Scientist: How does an antibody grip a surface where acidic side chains sit beside aromatic rings and exposed backbone? That is the problem at this site on a dinitrogenase iron-molybdenum cofactor biosynthesis domain-containing protein from Bacteroidota.

The target is: MNKKIAIPVEGGLLCAHFGHCEQFYFAEIENGEIVKEETITPPEHQPGVYPAWVKQQGATVVIAGGIGGKAKDLFAKESISIYAGIGTSEPRKLVEAFIDGALSILEGTCNHDHEHHNCGH

The starting antibody Fv is: VH: QVQLVQSGAEVKKPGSSVKVSCKASGYTFTKFTISWVRQAPGQGLEWIGGIILRSGRINYNAKFQGRVTITVDKSTTTAYMELSSLRSEDTAVYFCARIDRLITPNNKPVWGQGTTVTVSS VL: DIQMTQSPSSLSASVGDRVTITCKASQSIHDDLAWYQQKPGKAPKFLIYAADTLDSGVPDRFSGSGSGTDFTLTISSLQPEDFATYFCQQLESLRSTFGQGTKLEIK

Backbone model:
């Protein structure tokens, strides 16, 4: 099936925290290849607004860093697959990892620059 | 037509190694994946490992880590799986398969014919 | 790794019967599940991807359903050629795994 990936971004990179995003990067995938990319400014952030809006853009998958359980539940309610806990990287590289089945290996990685805890190497 | 053709049957002694080849044709070899799967007599399918040719990323089933090596020769579009320190429970049919994560009508799974490996004293 | 548990491990049925085979994943695999049919001495034959989408040429008596962790393969009216072993496979990651298989035998 063809997929449309939505990725919240800040400064051209995956947002470390879902609620801090400036824009959403979208990629459309056909036959294992990225065929369209765009970056869109979302509406003003409010609880529940982003999952409904992301569905309205036709996304079927979301790749996110830090994201709360309620937001995850709202994406699941919209039938959008959520990949959370992903380390900050360029959105196109994250889409390529998703295509290859390598993205789920990255779950549980964390960004050391903003945290006091050990990431458990 | 997409095709995976494997090397012929092998009879091996315990403690030796086996290297099975998988010649791919009919598609762009470097755009997809190759997985290795085995099936012991009367048993289910067991994933051994796989390679994402686009990136060169290799993953192994932990059960086989340290005994299995997956390699490719891009010039001959051939994948190889080598299993070392063979024991009687390694007796199985070994399959290579092109099974990409995002299946479409244009990249459906393709299996090799299987290679029987018998480990006996 | 993601464990796939199939049930039942075997079942006996007659031509014309409706049968149901289930797979359960140890964690969410979203809809990234494929179903295969395998006959003795043959490589697996691809049937269904994305949990519910039939491969071209697969008879419409086969159907798949489910998402997340619980998935079902249904054959609505068994034909003689359907007696085989059926496997699910998760495609969430390259570190892929299969269910143990369900052997469907003639009663």
């Amino acid at each position: 099936m063809n997929k449309k990936i939505a990725i919240p971004v800040e400064g051209g990179l995956l947002c470390a925290h879902f609620g801090h995003c400036e824009q959403f990067y979208f990629a459309e995938i056909e036959n294992g290849e990225i065929v369209k990319e765009e970056t869109i400014t979302p509406p003003e952030h409010q609880p529940g607004v982003y999952p409904a809006w992301v569905k309205q853009q036709g996304a079927t998958v979301v790749i996110a860093g830090g994201i709360g359980g309620k937001a995850k539940d709202l994406f699941a309610k919209e039938s959008i697959s959520i990949y959370a806990g992903i380390g900050t990287s360029e959105p196109r590289k994250l889409v390529e990892a998703f295509i290859d089945g390598a993205l789920s290996i990255l779950e549980g990685t964390c960004n050391h620059d903003h945290e006091h805890h050990n990431c458990g190497h | 037509q997409v095709q995976l053709v494997q090397s012929g049957a092998e009879v091996k002694k315990p403690g030796s190694s086996v290297k099975v080849s998988c010649k791919a044709s009919g598609y762009t070899f470097t755009k997809f994946t190759i997985s290795w799967v085995r099936q012991a007599p009367g048993q289910g399918l067991e994933w051994i490992g796989g390679i994402i040719l686009r990136s060169g990323r290799i993953n192994y089933n932990a059960k086989f880590q340290g005994r299995v090596t997956i390699t490719v020769d891009k010039s001959t579009t051939t994948a190889y799986m080598e299993l070392s320190s063979l024991r009687s429970e390694d007796t199985a049919v070994y399959f290579c398969a092109r099974i990409d994560r995002l299946i479409t009508p244009n990249n459906k799974p393709v299996w090799g014919q299987g290679t029987t490996v018998t480990v006996s004293s | 790794d993601i464990q796939m548990t199939q049930s039942p491990s075997s079942l006996s049925a007659s031509v014309g019967d409706r049968v149901t085979i289930t797979c359960k994943a140890s964690q969410s695999i979203h809809d990234d599940l494929a179903w295969y049919q395998q006959k003795p001495g043959k490589a697996p034959k691809f049937l269904i991807y994305a949990a519910d989408t039939l491969d071209s040429g697969v008879p419409d008596r086969f159907s798949g359903s489910g998402s997340g962790t619980d998935f079902t393969l249904t054959i609505s009216s068994l034909q003689p050629e359907d007696f085989a072993t059926y496997f699910c496979q998760q495609l969430e990651s390259l570190r892929s795994t299969f269910g143990q298989g369900t052997k469907l035998e003639i009663k």

Colleague: It combines salt bridges, hydrogen bonds and nonpolar contact. All structures and binding effects here are computed by a model, not measured. Numbering runs sequentially along each chain, and each trial is made from and compared with the best design so far, the incumbent.

Scientist: What does light-chain histidine 30 to tyrosine do?

Colleague: It underperforms badly in silico. Both rings rest against target Ser81 and hydrogen-bond to the Ile82 backbone, but tyrosine loses histidine's packing and hydrogen bond with target Tyr83, a plausible cause.

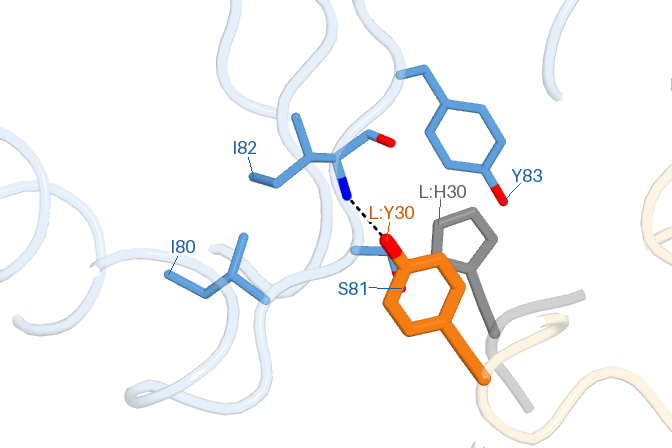
Light-chain histidine 30 (gray) to tyrosine (orange), with target Ser81, Ile82 and Tyr83 in blue. Throughout, dashed lines are the polar contacts of just the one model drawn; some don't hold up in repeat predictions, and the text doesn't count them.

Scientist: And heavy-chain serine 55 to arginine?

Colleague: That outperforms in silico and becomes the incumbent. Serine in this CDR-H2 position only grazes target Asp100. The longer, positive arginine lies against Glu96 and Asp100 and forms salt bridges with both, which appears to suit this acidic target helix.

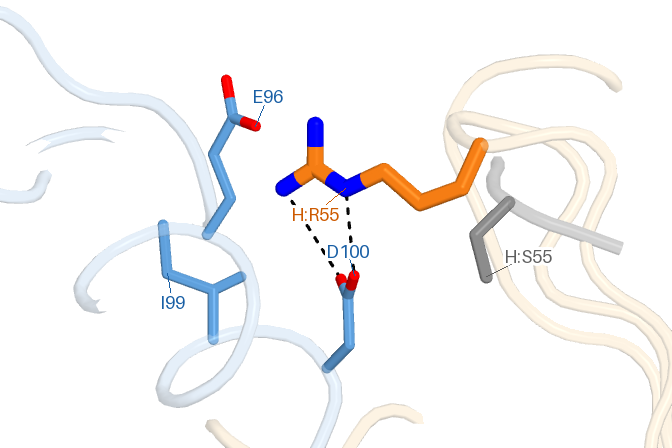
Heavy-chain serine 55 to arginine, with target Glu96 and Asp100.

Scientist: Next door, heavy-chain arginine 54 to asparagine?

Colleague: It underperforms. Arginine hydrogen-bonds to the target Gly32 backbone, whereas asparagine, probably too short, finds no lasting partner.

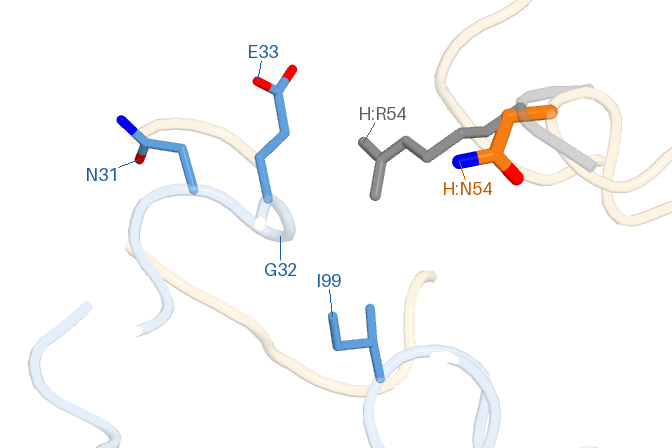
Heavy-chain arginine 54 to asparagine, with target Gly32 and Glu33.

Scientist: What about heavy-chain threonine 104 to tyrosine, in CDR-H3?

Colleague: The prediction is about level, so threonine stays. Both touch target Met1, and the ring trades a hydrogen bond to target Asn31 for packing against it, apparently an even exchange.

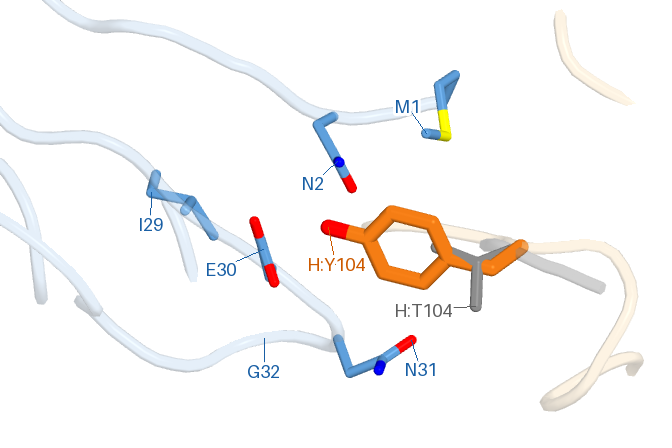
Heavy-chain threonine 104 to tyrosine, with target Met1 and Asn31.

Scientist: Suppose we pair heavy-chain lysine 31 to glutamate with light-chain aspartate 31 to glutamate.

Colleague: The pair underperforms by a wide margin. The heavy-chain charge reversal removes a salt bridge to target Glu33, and the antibody shifts position. The light-chain aspartate only brushes target Lys3, while its replacement sits near the similarly charged target Glu90. Either mutation could be responsible.

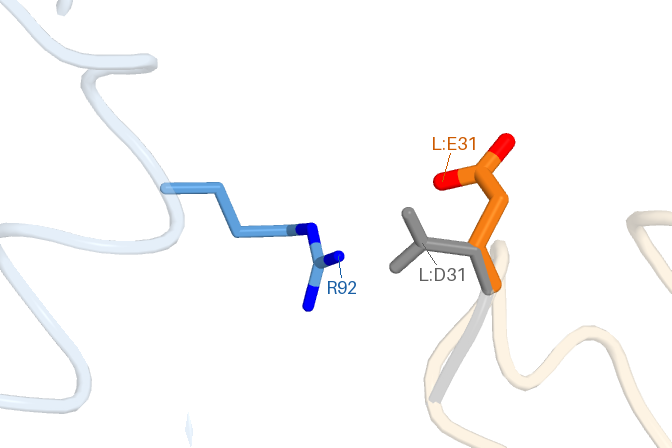
Light-chain aspartate 31 to glutamate, with target Arg92 and the old binder laid onto the new pose.

Scientist: How does light-chain arginine 95 to threonine fare?

Colleague: It roughly ties, and the incumbent stands. Neither side chain engages the target consistently here.

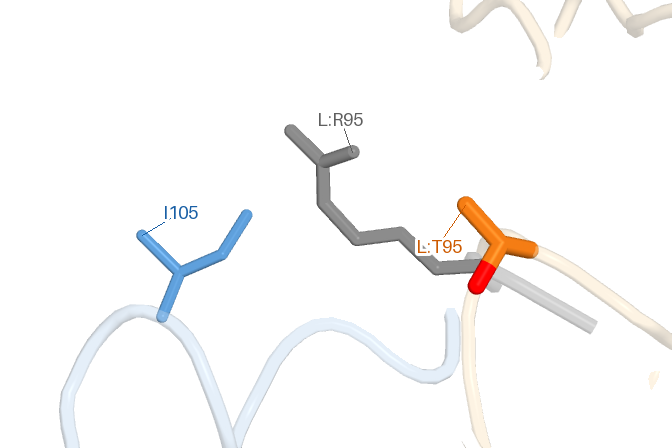
Light-chain arginine 95 to threonine, with target Ile105.

Scientist: And heavy-chain isoleucine 52 to arginine?

Colleague: In silico, it underperforms. Arginine keeps isoleucine's packing against target Asp100 and adds a hydrogen bond to that residue's backbone, so the contacts don't explain the decline.

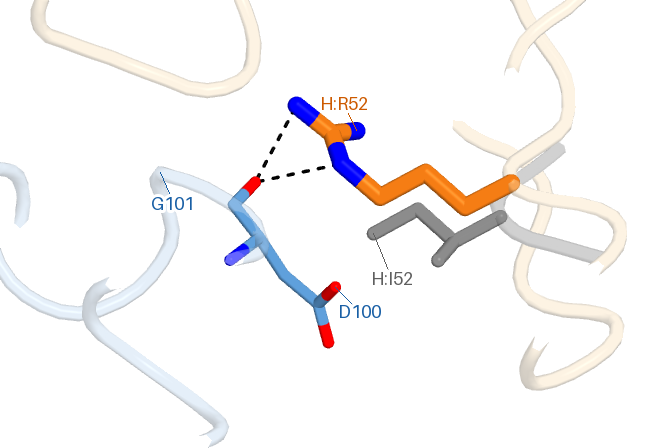
Heavy-chain isoleucine 52 to arginine, with target Asp100 and Gly101.

Scientist: What comes of light-chain aspartate 32 to glycine?

Colleague: Essentially no change, and it isn't kept. Aspartate only skims target Tyr83, so glycine seems to give up little by losing touch.

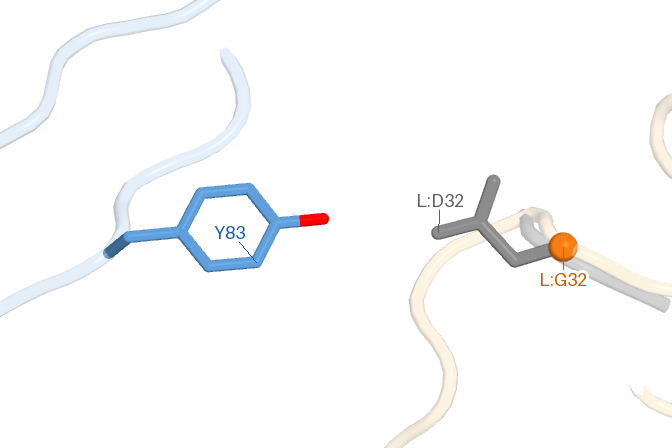
Light-chain aspartate 32 to glycine, with target Tyr83.

Scientist: Light-chain serine 93 to threonine, in CDR-L3?

Colleague: Another near tie, so serine remains. Both sit at the fringe of target Gly101 and Ser104. Elsewhere, heavy-chain Arg54 gains a salt bridge to target Asp100 while light-chain Leu94 loses packing with target Gly101 and Ala102, changes that may cancel.

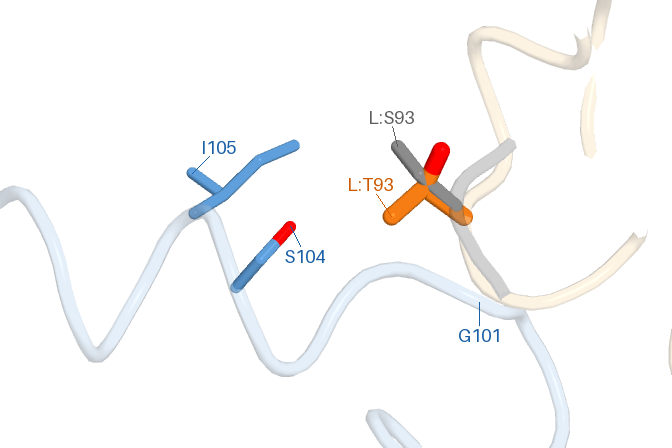
Light-chain serine 93 to threonine, with target Gly101, Ser104 and Ile105.

Scientist: What if heavy-chain arginine 57 to threonine accompanies light-chain histidine 30 to tyrosine?

Colleague: That trial underperforms. Threonine gives up arginine's salt bridge to target Asp100. Tyrosine does lie against target Tyr83 this time, but again lacks histidine's hydrogen bond to it. Both losses may contribute.

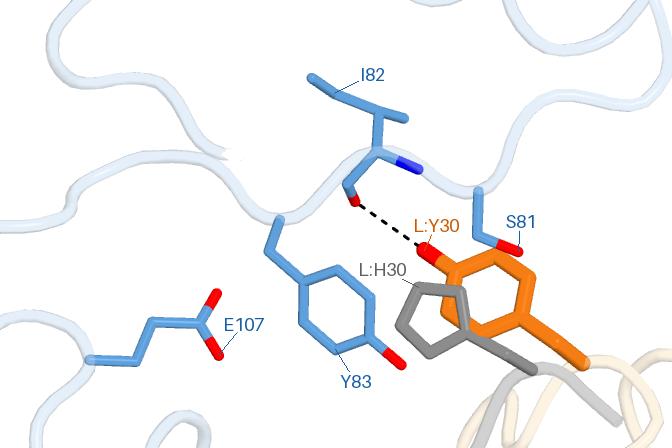
Light-chain histidine 30 to tyrosine, with target Ser81, Ile82 and Tyr83.

Scientist: And heavy-chain arginine 101 to lysine with light-chain leucine 94 to valine?

Colleague: Together they outperform in silico, and both carry forward. Lysine keeps the hydrogen bond to target Tyr83 and packing with Phe98 and Gly101, but loses the bond to the Phe98 backbone and contact with Ile99. Valine preserves the backbone-to-backbone hydrogen bond and packing with target Gly101 while releasing Ala102. These contacts don't account for the gain, and neither mutation can be credited alone.

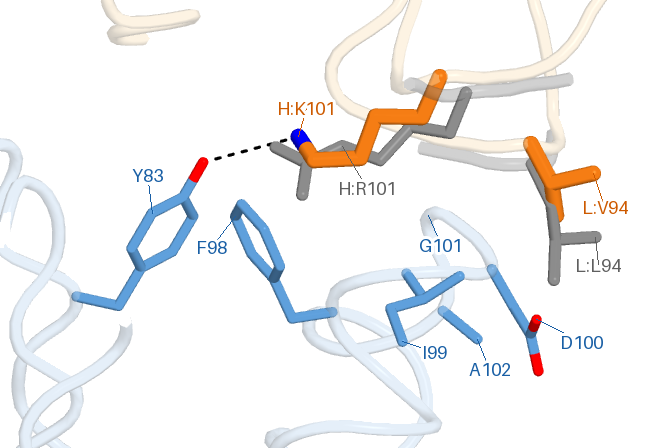
Heavy-chain arginine 101 to lysine and light-chain leucine 94 to valine, with target Tyr83, Phe98 and Gly101.

Scientist: How about heavy-chain arginine 54 to histidine plus light-chain valine 94 to arginine?

Colleague: They underperform heavily. Histidine replaces glancing contacts with a hydrogen bond to target Asp100, and the light-chain arginine holds target Gly101 as valine does. The cost may lie elsewhere: although heavy-chain Arg55 gains a salt bridge to target Glu96, heavy-chain Lys101 loses its bond to target Tyr83, and heavy-chain Leu102 parts from target Ile99.

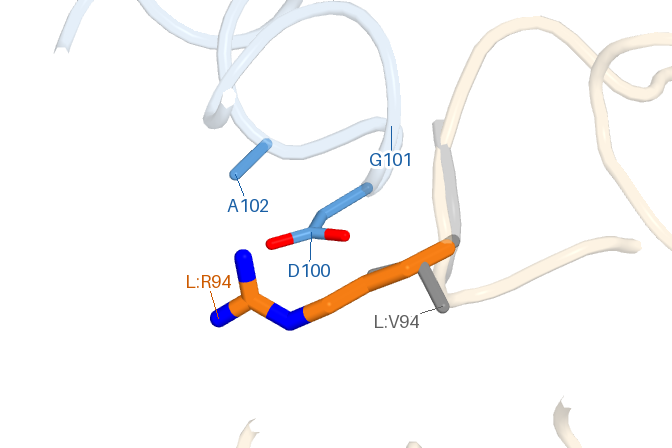
Light-chain valine 94 to arginine, with target Asp100, Gly101 and Ala102.

Scientist: What does light-chain aspartate 32 to tyrosine give?

Colleague: It outperforms the incumbent and replaces it. Where aspartate hardly reaches the target, tyrosine lies against target Lys3 and Phe98 and hydrogen-bonds to Lys3. Heavy-chain Lys101 also gains a bond to the target Phe98 backbone, and light-chain Arg95 meets target Ile105. Since glycine here makes little difference, the benefit probably comes from adding the ring more than from removing the charge.

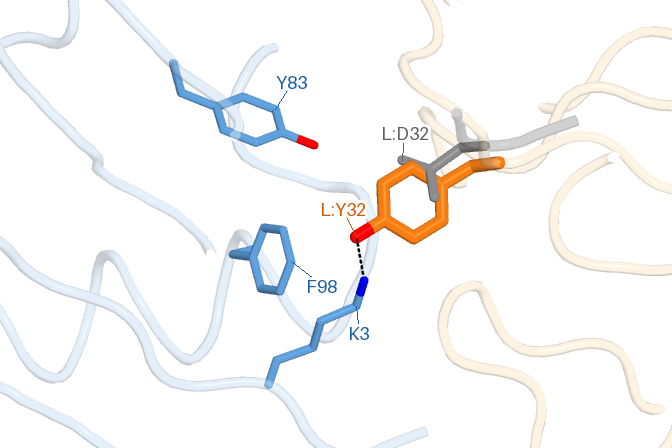
Light-chain aspartate 32 to tyrosine, with target Lys3, Tyr83 and Phe98.

Scientist: Take heavy-chain isoleucine 52 to tyrosine with heavy-chain arginine 55 to histidine.

Colleague: This underperforms sharply. Tyrosine still touches target Asp100, but histidine retains only the Glu96 contact and forfeits the salt bridge to Asp100. Heavy-chain Arg57 picks up such a bridge, yet hydrogen bonds vanish from heavy-chain Lys101 to target Phe98 and from light-chain His30 to target Tyr83. The disturbance seems to spread across both chains.

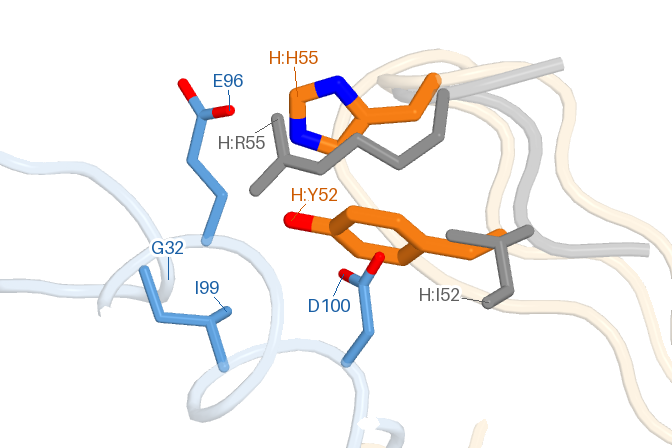
Heavy-chain isoleucine 52 to tyrosine and arginine 55 to histidine, with target Glu96 and Asp100.

Scientist: And heavy-chain arginine 55 to lysine with heavy-chain leucine 102 to aspartate?

Colleague: In silico, that combination greatly underperforms. Lysine stays against target Asp100 but makes its salt bridge with Glu96. Aspartate abandons leucine's packing with target Lys3, Phe98 and Ile99, and heavy-chain Lys101 loses its bond to the target backbone. A carboxylate facing a largely nonpolar patch is the likelier problem, though this trial doesn't isolate it.

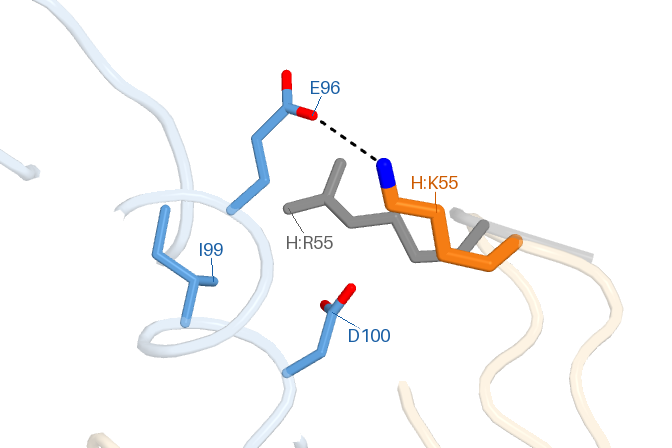
Heavy-chain arginine 55 to lysine, with target Glu96, Ile99 and Asp100.

Scientist: What of heavy-chain arginine 57 to threonine with light-chain glutamate 92 to valine?

Colleague: It underperforms severely. Threonine loses only a faint touch on target Ala102, but valine cannot reproduce glutamate's hydrogen bond to target Tyr83 and scarcely reaches it. Heavy-chain Lys101 and light-chain His30 lose their bonds to that tyrosine too, suggesting an interdependent network.

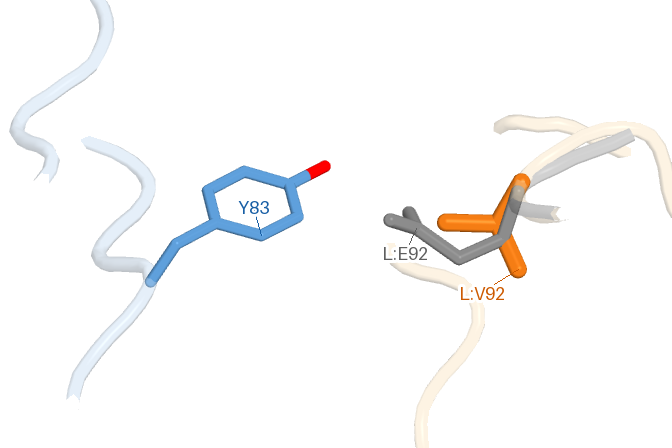
Light-chain glutamate 92 to valine, with target Tyr83.

Scientist: And light-chain glutamate 92 to proline?

Colleague: By a large margin, it underperforms. The model cannot place this variant reliably, so its contacts are unknown. Proline lacks the carboxylate that bonds to target Tyr83 and might also distort CDR-L3.

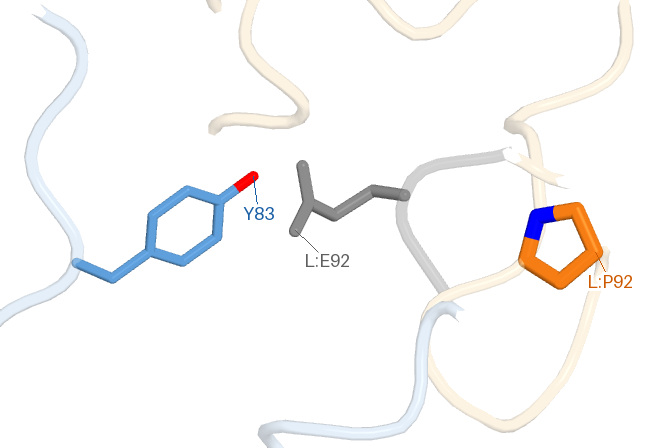
Light-chain glutamate 92 to proline, with target Tyr83 and the variant laid onto the earlier design's pose.

Scientist: Which design comes out best?

Colleague: The one carrying heavy-chain serine 55 to arginine and arginine 101 to lysine, with light-chain leucine 94 to valine and aspartate 32 to tyrosine. It far outperforms the start in silico, and its interface is predicted with confidence.

Its sequence is: VH: QVQLVQSGAEVKKPGSSVKVSCKASGYTFTKFTISWVRQAPGQGLEWIGGIILRRGRINYNAKFQGRVTITVDKSTTTAYMELSSLRSEDTAVYFCARIDKLITPNNKPVWGQGTTVTVSS VL: DIQMTQSPSSLSASVGDRVTITCKASQSIHDYLAWYQQKPGKAPKFLIYAADTLDSGVPDRFSGSGSGTDFTLTISSLQPEDFATYFCQQLESVRSTFGQGTKLEIK

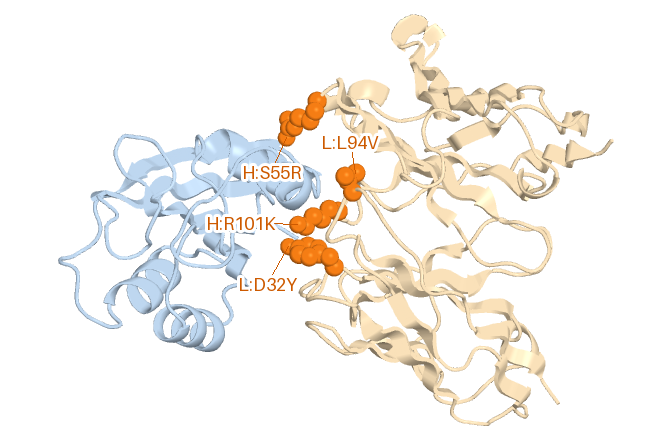
The final complex, with the target pale blue, the binder pale orange and side chains that differ from the start as orange spheres.

Scientist: So what does this target want from a binder?

Colleague: The predictions favor hydrogen-bonding partners around target Tyr83, supplied by light-chain His30, light-chain Glu92 and heavy-chain Lys101. Around target Lys3 and Phe98, they favor nonpolar and aromatic bulk from heavy-chain Leu102 and light-chain Tyr32. The acidic patches suit long, positive side chains: heavy-chain Arg54 and Arg55 by target Asp100, and heavy-chain Lys31 by target Glu33. Light-chain Val94 adds a backbone hydrogen bond to target Gly101.

They disfavor tyrosine at light-chain 30, proline at light-chain 92 and asparagine at heavy-chain 54. Acids at heavy-chain 31 or 102 and valine at light-chain 92 also look risky, though that evidence comes from paired mutations. Positive charge isn't welcome everywhere, since heavy-chain 52 does better with isoleucine than arginine. A new contact is most promising for predicted binding when the network around target Tyr83 and Phe98 survives it.